The target is a calponin-homology (CH) domain-containing protein from the Pacific oyster, Crassostrea gigas, and the sequence used here may be just one domain of it. The binding site lies mostly along a helix near the start of the chain, with a few residues from farther along completing the surface.

Target sequence: MDRNKQDVENLKTMWKRDYEQKAHDALKFIKTTIDESVETSGEMVNFYNQLKNGVLLCKLVNALKRGTCTIPETRFASPREGELIKLAIIGMEQLGVTGLFQKDDLVEMKNLTKWLTAICTLQENKN

The starting design is a 65-residue minibinder with three helices: SETEAEKRARFRRIIKVILQAVKERGGGAPSPSVIRRNLRDYFRVDDEDVDRLAEAVMAALAALQ

This is the structural model for those sequences.
């Protein structure tokens, strides 16, 4: 086995484990903050699937500061996922989380680490 | 025991390995604190060199983008 190849695989394994622990903690933070059922597995696919429609993120922002993200009531037909993500980004900026990612970092899974970092920052700020 | 030339070669290999792992991972690079931890604990880089090598790693990662 090429030593360089082994080191690459070991690093990827260590980084995956670290990401999954942090993602699980971030989803638990969302779950407890909005007091709703949330699947908290730290797997990247679950993190993406839970957050990609923007609903949990908007609810999180509103729970941290009322009126920060106006979530359409059930009387709205079906807001597009990108619109809720944009509202969540605006709300997070109002809460002091800046230097954020674009909508596509989440919606197209281009940089989920940026989204994870943003949620972790909200958690640290509350504490 | 380790010469300066051997140290430079070891550091170049570490940078190469980290850059390759970032490319294969997708989703962006890990945070600087994670990189420093890997240099110290996994690669066993002496404390006097960790920050300098971490800066070199982060500069190389930025050049990829």
């Amino acid at each position: 086995m090429d030593r360089n190849k082994q080191d690459v695989e070991n690093l990827k394994t260590m980084w995956k484990r670290d990401y999954e622990q942090k993602a699980h903690d971030a989803l638990k933070f969302i779950k407890t903050t909005i007091d709703e059922s949330v699947e908290t597995s730290g797997e990247m696919v679950n993190f993406y699937n839970q957050l990609k429609n923007g609903v949990l993120l908007c609810k999180l922002v509103n729970a941290l500061k009322r009126g920060t993200c106006t979530i359409p009531e059930t009387r709205f037909a079906s807001p597009r996922e990108g619109e809720l993500i944009k509202l969540a980004i605006i709300g997070m900026e109002q809460l002091g989380v800046t230097g954020l990612f674009q909508k596509d970092d989440l919606v197209e899974m281009k940089n989920l680490t940026k989204w994870l970092t943003a949620i972790c920052t909200l958690q640290e700020n509350k504490n | 025991s380790e010469t300066e030339a051997e140290k430079r070669a070891r550091f170049r290999r570490i940078i190469k390995v980290i850059l390759q792992a970032v490319k294969e991972r997708g989703g962006g690079a890990p945070s600087p604190s994670v990189i420093r931890r890997n240099l110290r604990d996994y690669f066993r880089v002496d404390d006097e060199d960790v920050d300098r090598l971490a800066e070199a790693v982060m500069a190389a990662l930025a050049a990829l983008q």

On the target's helix, V8, L11, M14 and W15 form a nonpolar strip bordered by polar residues such as N4, D7, N10 and K12. The binder lays its first two helices against this strip, and the loop between them reaches the target's T113.

All the structures and binding effects here are computed, not measured. Each candidate carries one mutation and is compared with the parent sequence, meaning the best design so far.

Suppose we introduce E4P: what happens to binding? Predicted binding stays put. Position 4 is early in the binder's first helix, where neither glutamate nor proline keeps up any contact with the target. A salt bridge appears elsewhere, between binder R37 and target D18, but brings no evident benefit, and the mutation is not kept.

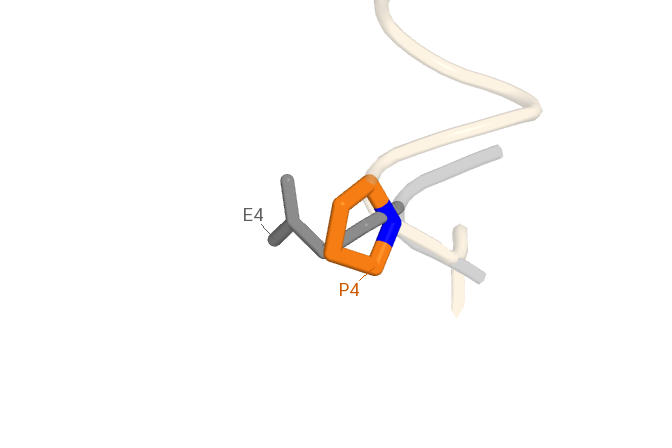
E4P is shown with the old side chain in gray and the new one in orange; target residues, blue in close-ups, are too distant to appear here. These views use one predicted model apiece and draw its polar contacts as dashes; the description keeps to bonds found in a majority of the models.

True or false: D47E makes the design a weaker binder. False; its predicted binding barely shifts. This third-helix residue keeps its negative charge and grows by one carbon, and it engages the target in neither form. The bridge from binder R37 to target D18 shows up again, and the parent sequence stays the same.

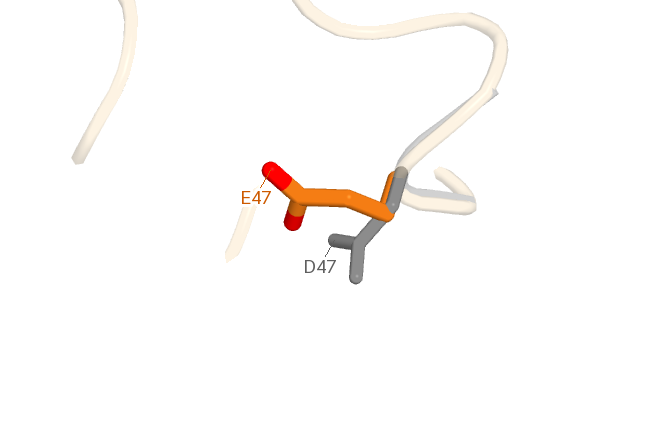
D47E is shown with no target residue near enough to draw.

What consequence does R25F have for binding? Binding is predicted to become stronger. Arginine at this position in the binder's loop rests against target W15. Phenylalanine keeps that contact and also reaches the target's K16 and M44. A flat, uncharged ring plausibly suits a surface made of tryptophan, methionine and the hydrocarbon part of a lysine better than a charged side chain does. R25F joins the parent sequence.

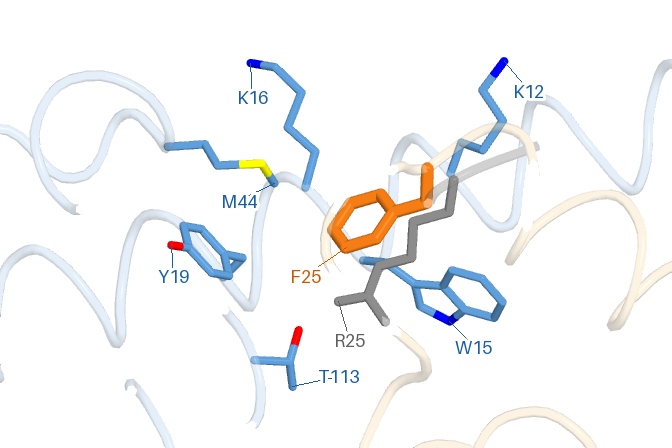
R25F is shown among target residues K12, W15, K16, Y19, M44 and T113.

Would G28Y tighten or loosen the grip on the target? Loosen it, according to the prediction. The loop glycine only grazes target N111 and T113, and the much larger tyrosine manages no more than glancing contact with target W15, D18 and T113. Binder I18 and F25 pick up packing against target W15 and K12, respectively, but binder G27 loses its hydrogen bond to the backbone of target T113. The loop may need glycine's small size or flexibility to sit well, and G28 stays.

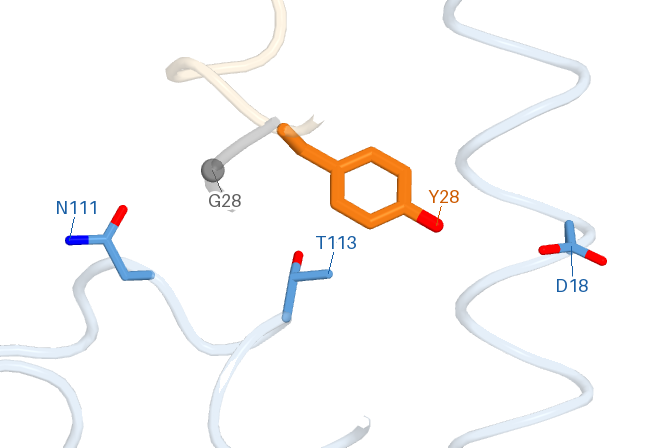
G28Y is shown with target residues D18, N111 and T113.

Is A62E bad news for binding? No, the predicted news is neutral. The mutation adds a charge near the end of the binder's third helix, where neither residue has a lasting partner on the target. The parent sequence keeps its alanine.

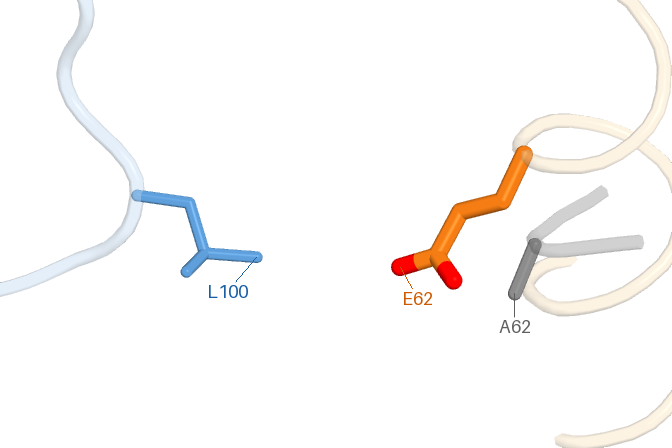
A62E is shown with target residue L100.

How does F25N change affinity for the target? It is predicted to lower it. Where phenylalanine lies against target W15, K16 and M44, the small, polar asparagine only brushes W15. Binder G27 also loses its backbone hydrogen bonds to target L112 and T113, which suggests that the ring helps hold the neighboring loop in place. A bridge from binder R37 to target D18 does not make up the difference, so F25 is retained.

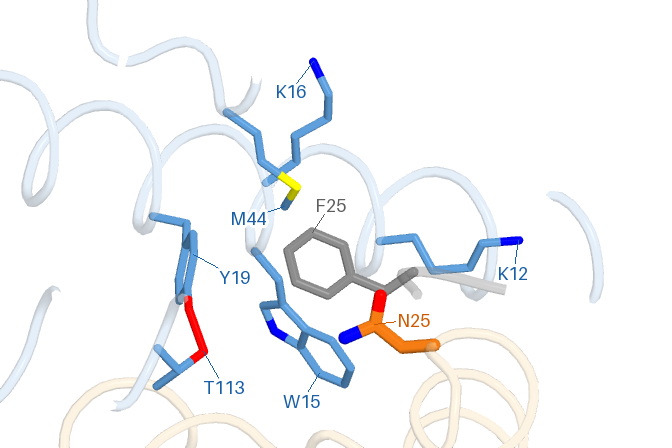
F25N is shown with target residues including W15, K16, M44 and T113.

If we introduce R13K, what happens to binding? It is expected to stay put. Arginine in the binder's first helix forms a salt bridge with target D7, hydrogen-bonds to N4, and leans on both N4 and the like-charged R3. Lysine holds none of these contacts steadily. Relief from repulsion by target R3, or the reappearing bridge from binder R37 to target D18, might offset the loss, but the contacts don't settle it. R13 remains.

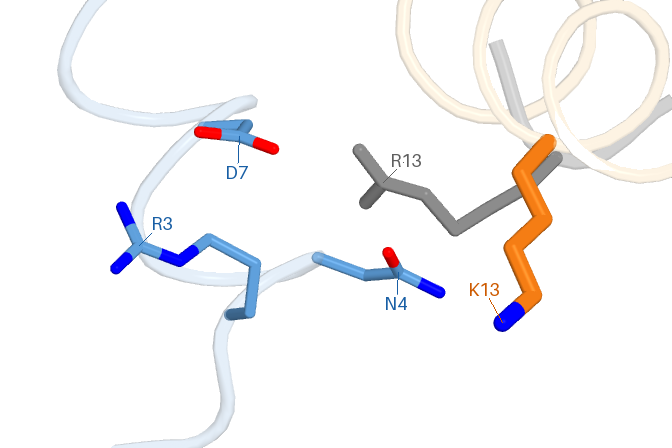
R13K is shown with target residues R3, N4 and D7.

True or false: I18L weakens binding to the target. False; computed binding hardly moves. Isoleucine in the first helix just skims target L11 and W15, while leucine settles against both. The two side chains are equally large and similarly nonpolar, so the closer fit may be too small a change to matter. The mutation is left behind.

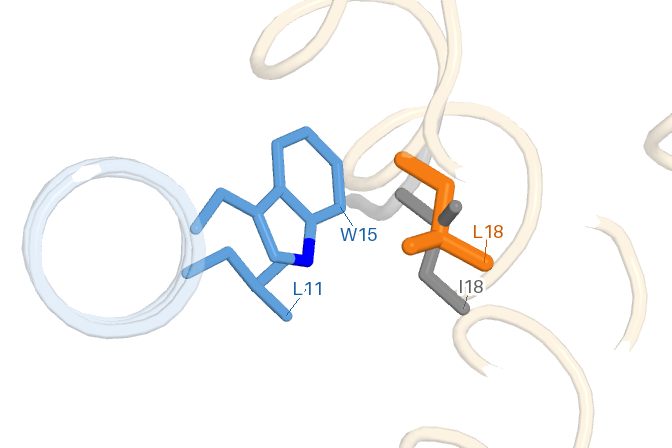
I18L is shown with target residues L11 and W15.

What does F25L do to binding? Predicted binding becomes weaker. Leucine still meets target W15 but gives up K16 and M44, and binder G27 loses its hydrogen bond to the backbone of target T113. Being nonpolar is apparently not enough here. Arginine, asparagine and leucine all fall short of phenylalanine, pointing to the breadth and shape of the aromatic ring. The parent sequence keeps F25.

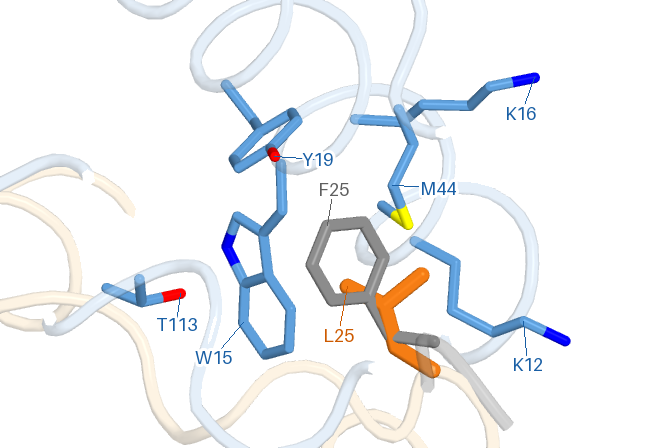
F25L is shown with target residues including W15, K16, M44 and T113.

Would Y42E tighten or loosen the grip? Neither, the prediction says. Tyrosine in the binder's second helix hydrogen-bonds to target D7 and N10 and lies against those two and M14. Glutamate retains only the M14 contact. The contacts don't explain why so much can go at no apparent cost, a reminder that a well-connected residue need not be essential. Y42 stays.

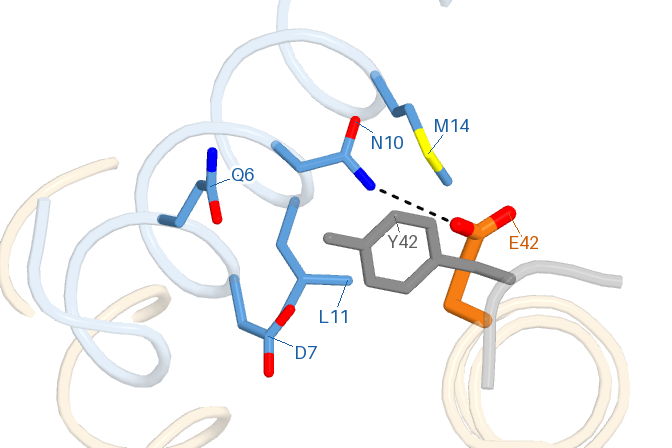
Y42E is shown with target residues Q6, D7, N10, L11 and M14.

Does F43I spell trouble for binding? No, its modelled effect is neutral. The second-helix phenylalanine touches target L11, and the shorter isoleucine loses steady contact altogether. Meanwhile binder Y42 gains contact with target L11, and binder I18 with target W15, so nearby residues may be compensating. The parent sequence is unchanged.

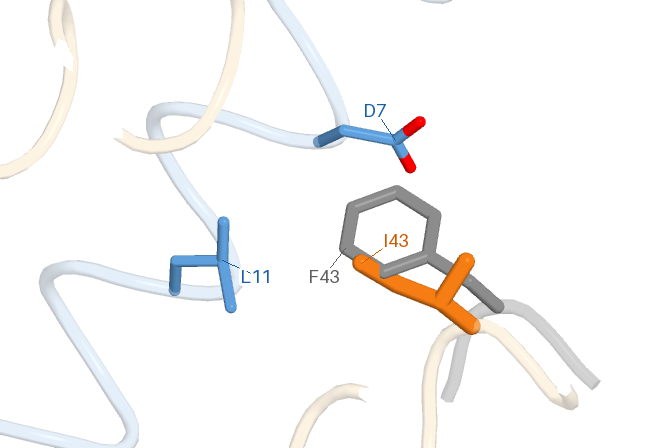
F43I is shown with target residues D7 and L11.

How does E24D change affinity? Predicted affinity is about the same. At the end of the binder's first helix, glutamate forms a salt bridge with target K12 while sitting close to the like-charged target E9. The shorter aspartate still touches K12 and is still near E9, but the bridge is gone. That pairing seems to contribute little, as is common for salt bridges that compete with water. E24 is kept.

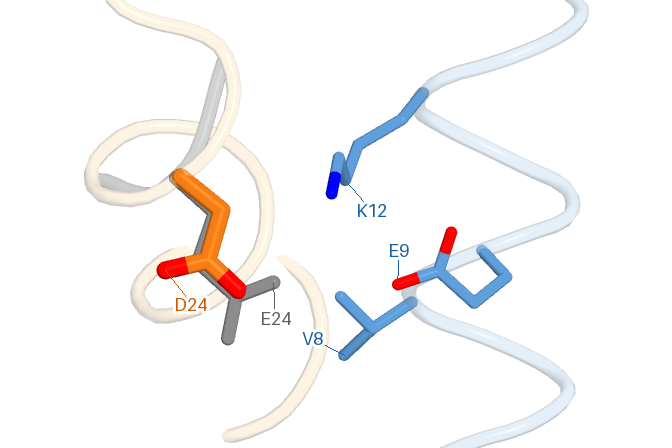
E24D is shown with target residues V8, E9 and K12.

Say we introduce Y42W: what happens to binding? In the prediction, it holds steady. Tryptophan preserves the hydrogen bond to target D7 and the packing against N10 and M14, but drops the hydrogen bond to N10 and the packing against D7. Binder R37 again pairs with target D18. With both glutamate and tryptophan matching tyrosine, position 42 looks tolerant, and this candidate is not carried forward.

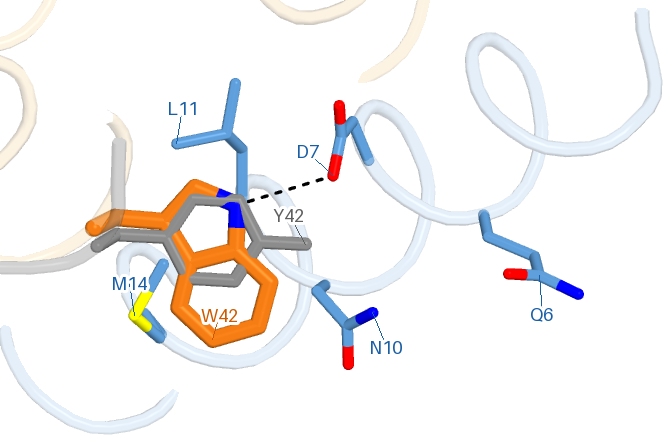
Y42W is shown with target residues Q6, D7, N10, L11 and M14.

True or false: G27P makes the design a weaker binder. False, it is predicted to become a stronger one. The loop glycine holds target L112 and T113 through backbone hydrogen bonds alone. Proline preserves those bonds and adds a nonpolar ring that nestles against target Y19 and M44. Elsewhere, binder F25 lets go of target M44, and binder R37 bridges to target D18.

That bridge also appears in candidates that fail to improve, so the likelier explanation is the new packing, perhaps helped by proline stiffening the loop in its bound shape. G27P joins R25F in the parent sequence.

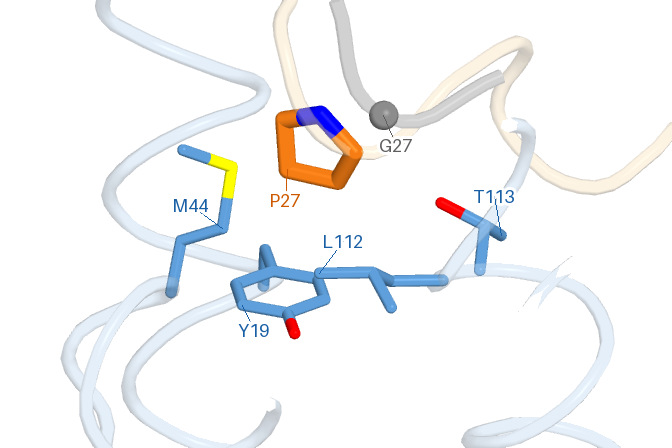
G27P is shown with target residues Y19, M44, L112 and T113.

What consequence does V17T have for binding? None to speak of is predicted. Valine in the first helix sits against target N4, D7 and V8. Threonine, similar in shape, keeps D7 and V8 and trades packing against N4 for a hydrogen bond, while binder R13 loses its packing against target R3. This partly polar patch seems to accept either chemistry, and V17 stays.

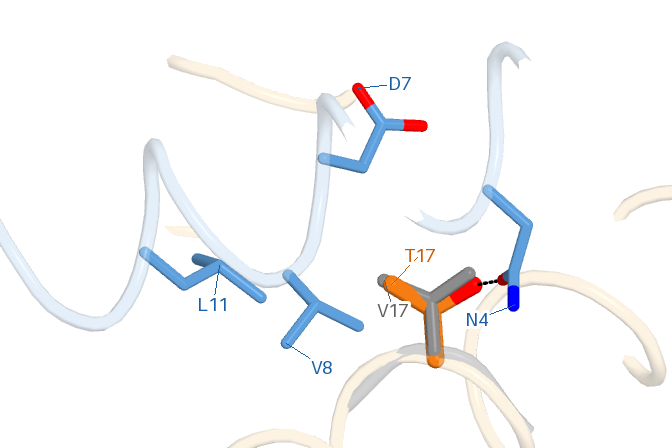
V17T is shown with target residues N4, D7, V8 and L11.

Would V17N tighten or loosen the grip? Likely neither, going by the prediction. Asparagine keeps valine's contact with target N4 and V8, gives up packing against D7, and hydrogen-bonds to both N4 and D7. Binder I18 also gains contact with target W15, and binder F43 with target D7. The new hydrogen bonds may only repay the cost of taking a polar group out of water. The mutation is not adopted.

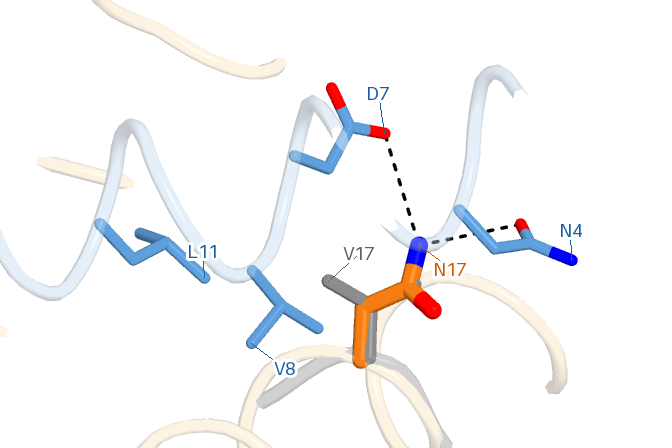
V17N is shown with target residues N4, D7, V8 and L11.

The best design overall carries R25F/G27P and is predicted to bind far better than the starting design: SETEAEKRARFRRIIKVILQAVKEFGPGAPSPSVIRRNLRDYFRVDDEDVDRLAEAVMAALAALQ

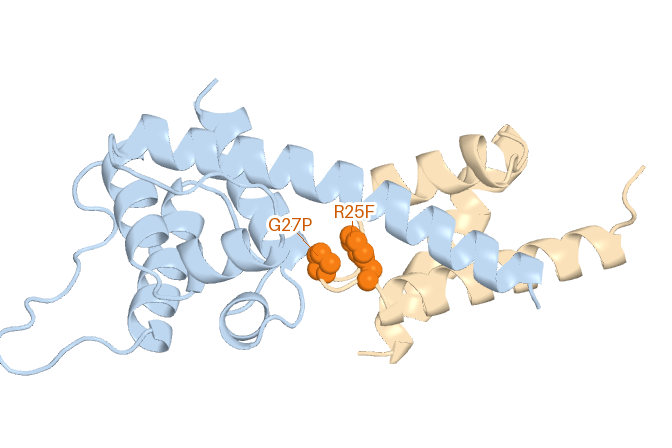
The final complex is shown with the target in pale blue, the binder in pale orange and the side chains of R25F/G27P as orange spheres.

For this target, the predictions favor a well-fitted loop between the binder's first two helices. That means an aromatic ring at position 25 against target W15 and K16, proline at 27 against target Y19 and M44, and glycine in preference to bulky tyrosine at 28. They argue against arginine, asparagine or leucine at 25, and against disturbing the backbone hydrogen bonds from position 27 to target L112 and T113. Every candidate predicted to bind more weakly loses the bond to T113's backbone.

The helices supply the rest of the modelled interface. Binder A21 and V22, along with P30 in the loop, put compact nonpolar side chains around target W15, and binder N38 hydrogen-bonds to it, though none of these positions is tested here. Binder positions 13, 17, 18, 24, 42 and 43 tolerate the replacements tried without gaining from them, as do 4, 47 and 62 away from the interface. The predictions give little reason to chase individual salt bridges or side-chain hydrogen bonds along the helices, and favor close nonpolar packing around the target's W15, Y19 and M44 with the loop's backbone bonds intact.